# Designing a minibinder for a cupin type-1 domain-containing protein

Target sequence: MFSAALVTVQPGAMRELHWHTTSDEWNFFLQGSARMTIFKAPSSSRTFDYTAGDVGYIEAAECHYIENTGTEDVIFLEVLQAPKFSDISVSQWLALTPRQVVKDTLHLPDSVLDKLPRDKTLIKPGNKNMTAIADGAGESSTAAAGAGKA

Starting binder sequence: RRFIVVNDDGDLVRVTAYRERDDDGRRRYRIIFLFRADDDDDSRRVIRRQGEFSDDIRRAIRERGLDYNVDLYPRRFRDDDGRIMVRAELILER

Predicted starting complex, target first:
């Protein structure tokens, strides 16, 4: 089973840091200018710039974001090998973890940690237009992989 | 609100994708979905669902004002083990 979404990220916005637990992801960039960093085990990250005509590929469990770096909407087709879109966002992961564990991990004050959203918000900041997901839960989608350039 | 098209018919085996240029130098995407099907009736249902999926993608692209053509080329075949397979090739071309 697989799913697809057409994702819009407005100028000044980003698809937040997140990952998908079980599926690889393809992104087919159709409009705009985007930047993505993919964190790859065991200890590397790669940052790539994308425009229309570029392909991103993200292996399952690789954490990433997609940032609009231009002046027009970024629009991409996202394809997942999963029956539905689901992801774990970094902000949600931290907000739902016992506070002292987060503090011991990050050494951040409560005033910063209190701002972490407990509800999913797929596009940040600006909080606009997750236009291709209709699942009732506000699930996310994304991909990256400079290595996915075919 | 936009919707996700969930393709839950048949066993999806693989998704592969290529960025290409056609004979005129135009950029296009070729996205290949490979499915296993249980029998001939199942394979026809898988093909129908891919048609619906491509129609939904085309509509979503048009609603956003993008100038991409969306085409689907399904094909049935048998693999080395004799299983019925469906290869659905989705083309997005500007």
């Amino acid at each position: 089973m697989f799913s697809a979404a057409l994702v819009t990220v407005q100028p000044g916005a980003m698809r937040e840091l997140h990952w998908h637990t079980t599926s690889d992801e393809w992104n087919f960039f159709l409009q705009g200018s985007a930047r993505m960093t993919i964190f790859k085990a065991p200890s590397s990250s790669r940052t790539f710039d994308y425009t229309a005509g570029d392909v991103g590929y993200i292996e399952a469990a690789e954490c990433h974001y997609i940032e609009n770096t231009g002046t027009e909407d970024v629009i991409f087709l996202e394809v997942l090998q999963a029956p539905k879109f689901s992801d774990i966002s970094v902000s949600q992961w931290l907000a739902l973890t016992p506070r002292q564990v987060v503090k011991d991990t990050l050494h951040l004050p409560d005033s910063v940690l209190d701002k972490l959203p407990r509800d999913k918000t797929l596009i940040k900041p600006g909080n606009k237009n997750m236009t291709a997901i209709a699942d009732g839960a506000g699930e996310s989608s994304t991909a990256a992989a400079g290595a996915g350039k075919a | 609100r936009r919707f996700i098209v969930v393709n839950d018919d048949g066993d999806l085996v693989r998704v592969t994708a290529y960025r290409e240029r056609d004979d005129d130098g135009r950029r296009r995407y070729r996205i290949i979905f490979l499915f296993r099907a249980d029998d001939d009736d199942d394979s026809r249902r898988v093909i129908r669902r891919q048609g619906e999926f491509s129609d939904d993608i085309r509509r979503a692209i048009r609603e956003r004002g993008l100038d991409y053509n969306v085409d689907l080329y399904p094909r049935r075949f048998r693999d080395d083990d004799g299983r019925i397979m469906v290869r659905a090739e989705l083309i997005l071309e500007r």

Every structure and effect described here comes from a prediction model, and no binding was measured.

## Design 1

How does R19->K, in the binder's second strand, compare with the starting baseline?

Result: It is predicted to be harmless. Like arginine, lysine forms a salt bridge with target D54, rests against G53 and hydrogen-bonds to its backbone. Either positive side chain seems to serve, and the baseline keeps R19.

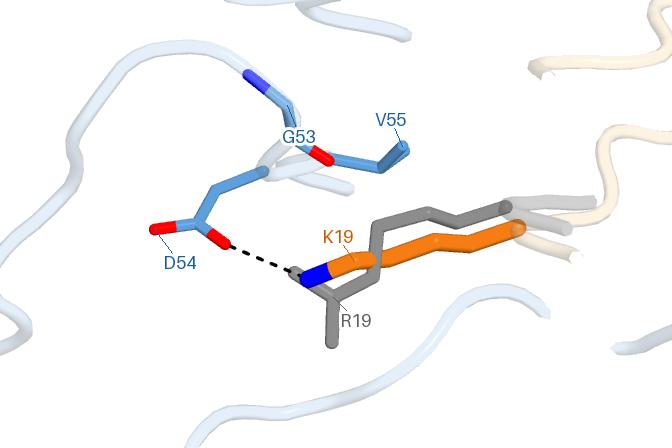
R19->K beside target G53, D54 and V55, with the old side chain gray, the new one orange and target residues blue. Only one of the repeated predictions is pictured each time, with dashes for its possible hydrogen bonds; the description keeps to bonds found in a majority of the models.

## Design 2

What does Y68->W do in a binder loop?

Result: Predicted binding is about the same. Both aromatic residues lie against target L30 and hydrogen-bond to its backbone. A few contacts disappear elsewhere, including binder R64's hydrogen bond to target T8, at no evident cost. Y68 stays.

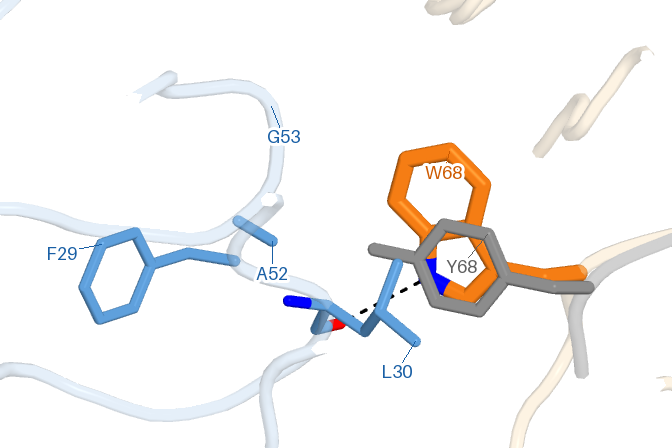
Y68->W near target F29, L30 and G53.

## Design 3

What follows from L66->A in the same loop?

Result: It is predicted to weaken binding greatly. Leucine nestles against target L30, Q31 and I75, whereas the alanine variant cannot be placed reliably on the target. A methyl group probably leaves this largely hydrophobic patch uncovered. L66 is retained.

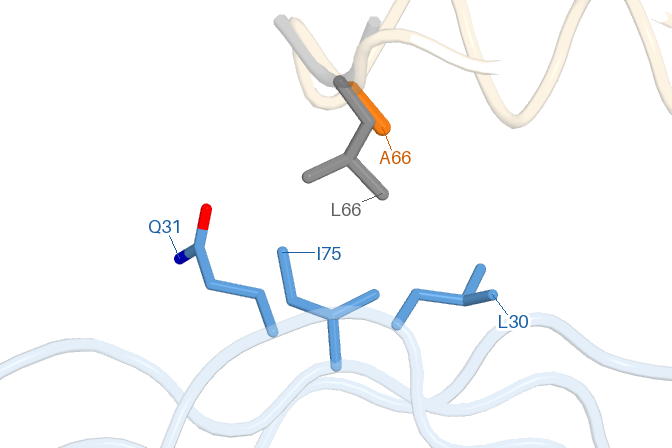
L66->A near target L30, Q31 and I75, with the binders superimposed.

## Design 4

How does I31->L fare in the binder's third strand?

Result: The calculation disfavors it. Isoleucine contacts target F28, and with leucine the binding arrangement becomes uncertain. The two are equal in size, so shape may matter: isoleucine branches at its beta carbon, which also suits strands. I31 remains.

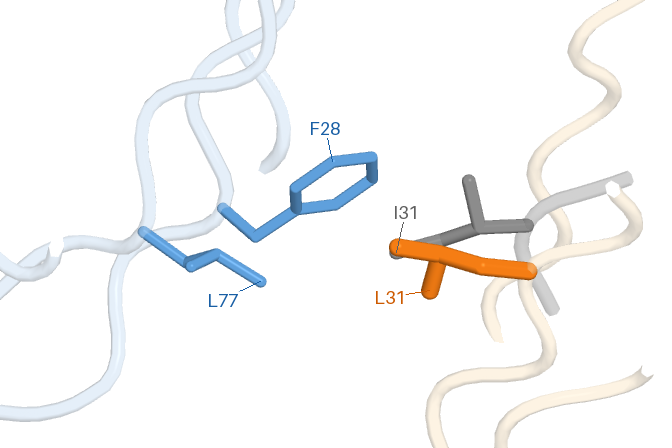
I31->L near target F28 and L77.

## Design 5

What happens when I4->E in the binder's first strand, Q50->E in its first helix and L92->Y in its fifth strand are combined?

Result: The set is expected to hurt badly, and it is dropped. In the baseline, I4 sits against target S3 and F85, Q50 grazes F2, and L92 grazes L30 and L77. The variant has no dependable placement. A charge beside F85 could be costly, but this design cannot separate the replacements.

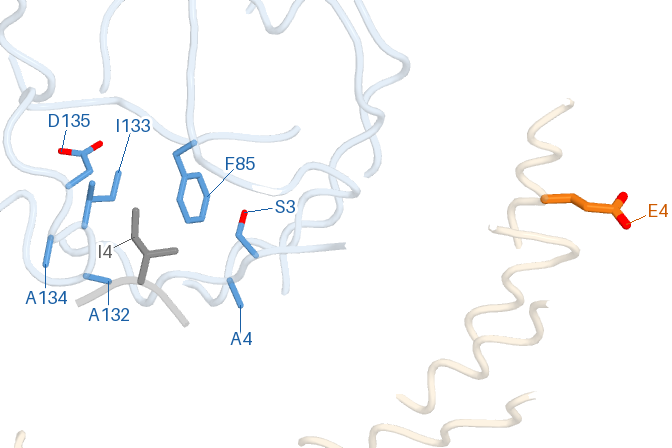
I4->E near target S3, A4 and F85, with the binders superimposed.

## Design 6

What about L66->F in the binder loop?

Result: It is predicted to be harmful, though less so than alanine. The model again finds no convincing complex. With both smaller and larger side chains disfavored, the patch of target L30, Q31 and I75 appears to suit leucine's size and shape. L66 stays.

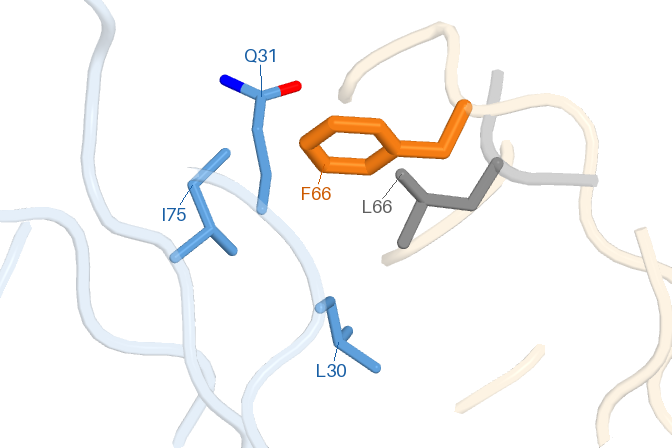
L66->F near target L30, Q31 and I75.

## Design 7

What comes of F3->T in the binder's first strand, with N7->G and D8->P in the following loop?

Result: Together they are predicted to strengthen binding and give a new baseline. F3 only brushed the target, while T3 makes a backbone hydrogen bond with target L6. G7 keeps the backbone bond to target F2 but loses asparagine's packing there. P8 touches F2 where D8 touched target M1, and binder D9 now reaches M1.

Longer strand pairing may explain the gain, since threonine favors strands and glycine and proline can shape a turn. No single replacement can take the credit.

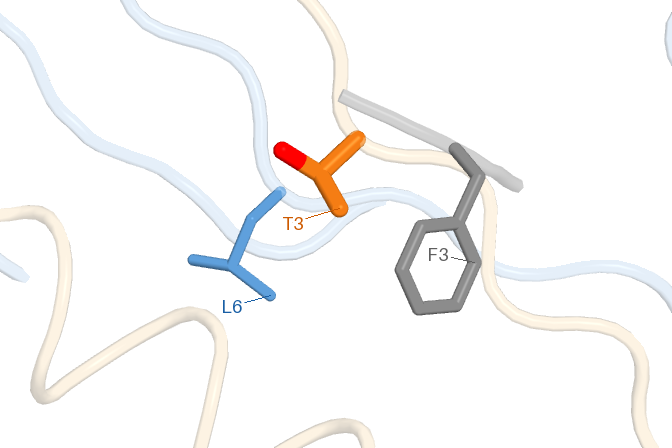
F3->T beside target L6, with the binders superimposed.

## Design 8

How does G7->Y affect that binder loop?

Result: The calculation is about indifferent. Glycine's backbone bond to target F2 disappears, and tyrosine finds no lasting partner. Binder P8 and D9 also lose contacts, while binder A17 trades target W26 for V55 and binder F33 gains V79. These shifts may offset one another. G7 is kept.

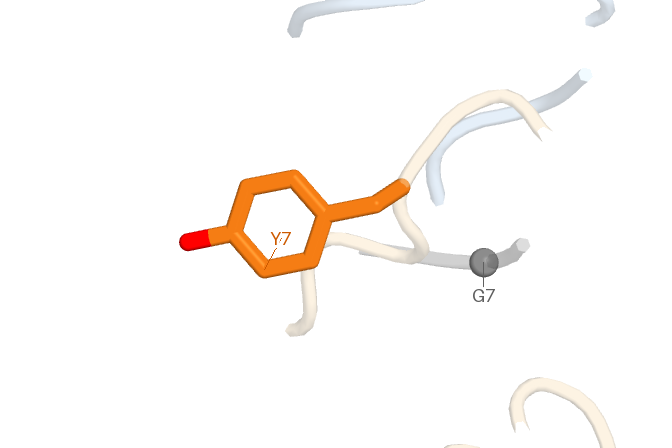
A close-up of G7->Y with the binders superimposed and no target residue near enough to draw.

## Design 9

What does R2->I do in the binder's first strand?

Result: Little change in binding is predicted. Arginine lies along target A5, V7, F85 and L122 and forms a salt bridge with E78, but also sits near the positive R15. Isoleucine keeps V7, F85 and L122. Losing an attraction and a repulsion together may balance out. R2 remains.

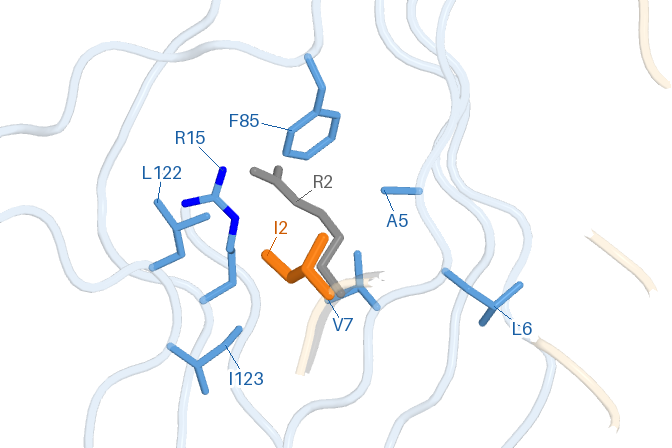
R2->I near target V7, R15, F85 and L122.

## Design 10

How does F33->W fare in the binder's third strand?

Result: It is favored by the calculation and joins the baseline. Both rings contact target F2, but with tryptophan, binder V15 also reaches F2 and binder F53 reaches target S3. The broader ring may help the binder close around the target's N-terminal segment.

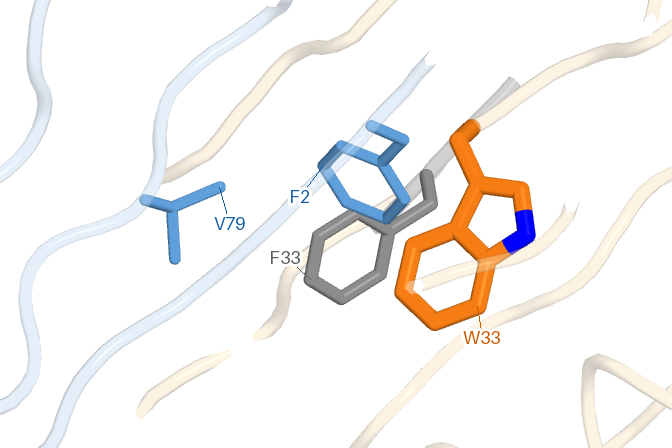
F33->W near target F2 and V79.

## Design 11

What follows from A60->R in the binder's first helix?

Result: A large loss of binding is predicted. Alanine fits against target L6, which arginine hardly reaches, and the contacts gained in design 10 vanish. A long, charged side chain probably fits poorly beside this hydrophobic residue. A60 stays.

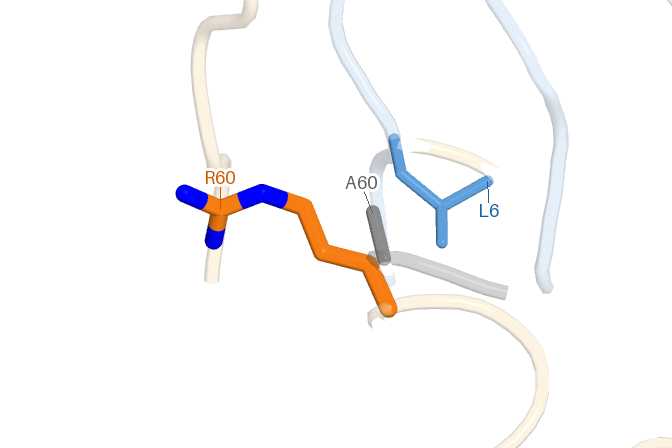
A60->R beside target L6.

## Design 12

What does R2->I do with binder W33 in place?

Result: It is again predicted to be harmless. Isoleucine holds target V7, F85 and L122, giving up A5 and the like-charge approach to R15. Arginine has no salt bridge in this baseline, yet removing its charge brings no gain, suggesting that nonpolar contact is what counts. R2 is retained.

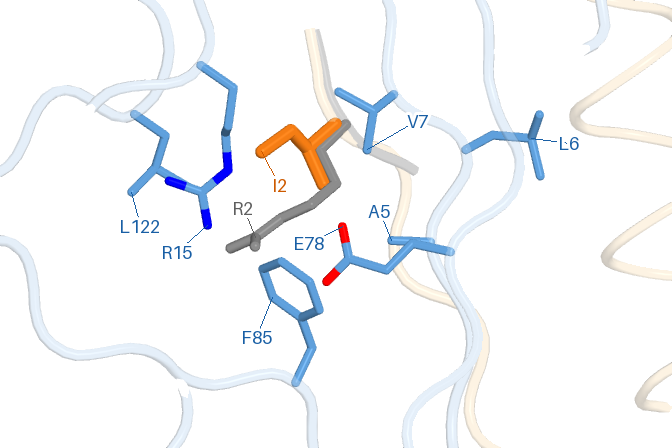
R2->I near target V7, R15, F85 and L122.

## Design 13

What comes of A17->G in the binder's second strand?

Result: It is expected to help and is carried forward. Alanine presses on target W26 and F28, which glycine only skims. However, binder V15 gains a hydrogen bond to W26 through its backbone, and binder T16 now lies against W26. Removing the methyl group may let the strand settle closer.

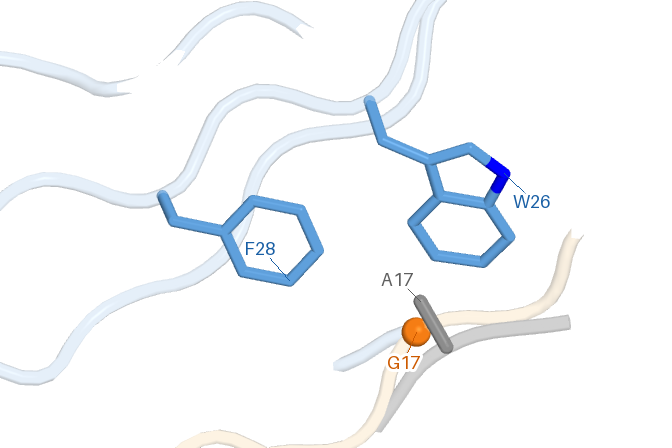
A17->G beside target W26 and F28.

## Design 14

How does G7->Y fare now that the binder carries W33 and G17?

Result: It is strongly disfavored by the calculation. Tyrosine keeps the backbone bond to target F2 and adds side-chain contact with it. At the strand's other end, though, binder R1 loses its backbone bond to target T8, and binder R2 leaves target A5 and V7.

The ring may disturb strand pairing when it stays against the target, whereas in design 8 it made no steady contact. A replacement's effect can depend on its background. G7 stays.

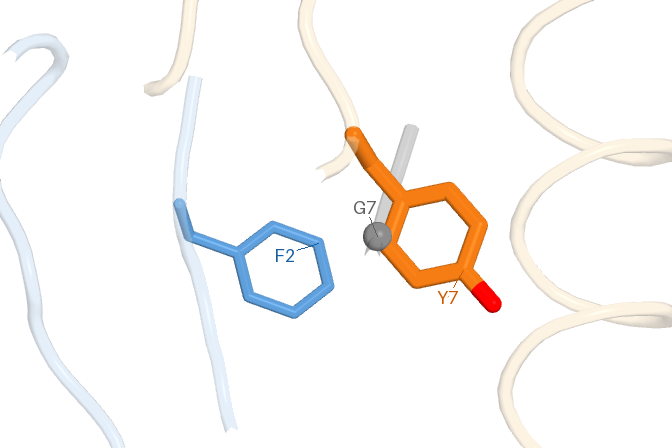
G7->Y beside target F2, with the binders superimposed.

## Design 15

What does L92->Y do alone in the binder's fifth strand?

Result: It is predicted to be very harmful. Leucine just grazes target L30 and L77, while tyrosine packs against L77. Meanwhile, binder Y29 loses its hydrogen bond to the backbone of target D54, and binder V15 and F53 lose target F2 and S3, respectively. The bulkier ring may shift the binder, and could have contributed in design 5 too. L92 is kept.

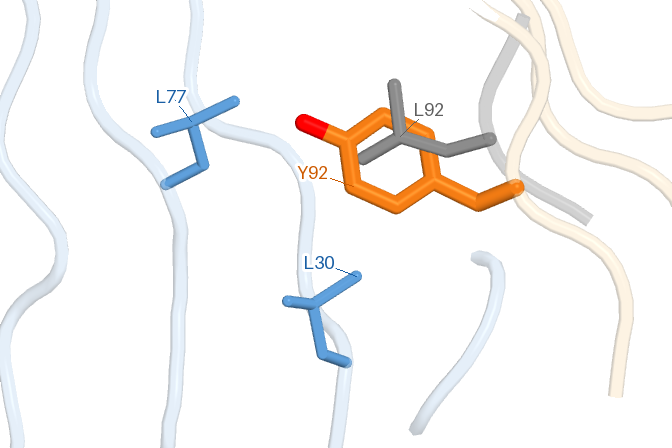
L92->Y near target L30 and L77.

## Design 16

What happens with R1->S at the binder's N-terminus, plus I4->V and V5->W in its first strand?

Result: The combination is expected to hurt substantially and is set aside. S1 preserves the backbone bond to target T8, and V4 still touches target F85. W5 keeps the backbone bond to target A4 and adds packing on A4, A5 and L6. Yet binder T16, F53 and I57 lose target W26, S3 and L77, respectively. Crowding by tryptophan is plausible, but its effect is not isolated.

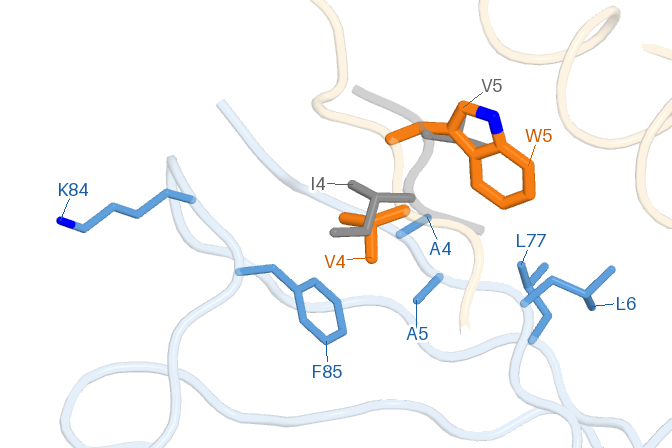
V5->W and I4->V near target A4, A5, L6 and F85.

## Design 17

How does R2->I fare alongside V15->L and R19->S in the binder's second strand?

Result: The set is predicted to be neutral, and the baseline stands. I2 keeps target V7 and L122. L15 adds target V79 to valine's contacts with F2, W26 and Q81, and its backbone hydrogen bond moves from W26 to Q81. S19 gives up the salt bridge with target D54 but hydrogen-bonds to the G53 backbone. That bridge seems dispensable in this combination, although gains may be masking losses.

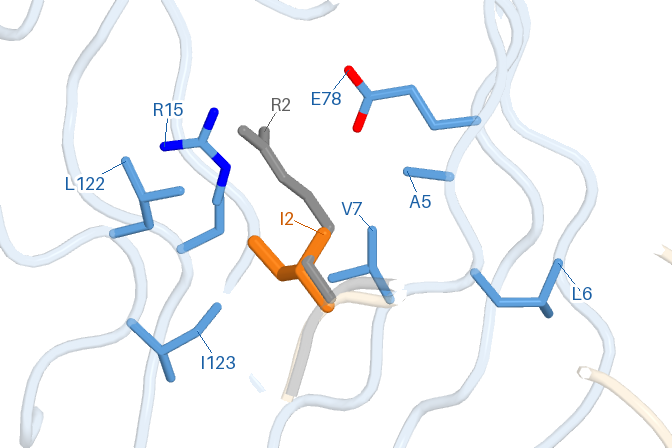
R2->I near target V7, R15 and L122.

## What this target wants

The best binder is design 13, which carries F3->T, N7->G, D8->P, F33->W and A17->G and is predicted to bind far more strongly than the start.

Final sequence: RRTIVVGPDGDLVRVTGYRERDDDGRRRYRIIWLFRADDDDDSRRVIRRQGEFSDDIRRAIRERGLDYNVDLYPRRFRDDDGRIMVRAELILER

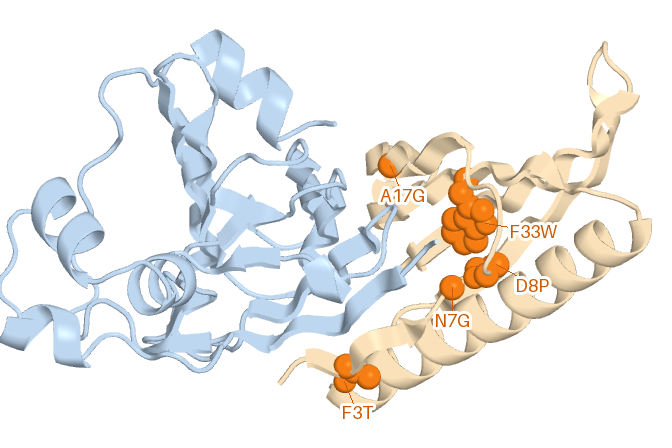
The final complex, with the target pale blue, the binder pale orange and side chains that differ from the start shown as orange spheres.

The predictions favor backbone pairing along the target's N-terminal segment, with binder R1, T3, V5 and G7 meeting target T8, L6, A4 and F2. They also favor aromatic cover for target F2, supplied by binder W33, F35 and F53.

Across the target's hydrophobic sheet, the modelled preference is for a close fit: binder I31 against F28, A60 against L6, and L66 against L30 and I75. Glycine at binder position 17 appears to leave useful room beside target W26. Binder Y29, R64 and Y68 combine packing with hydrogen bonds to the target backbone, though only Y68 is varied, and it tolerates tryptophan. Binder positions 2 and 19 seem permissive about charge.

The calculations argue against shrinking or enlarging binder L66, swapping I31 for leucine, and placing arginine at 60, tyrosine at 92 or, in the final background, tyrosine at 7. They favor side chains that preserve the fit of the whole interface, even when a bulkier one would add local contact.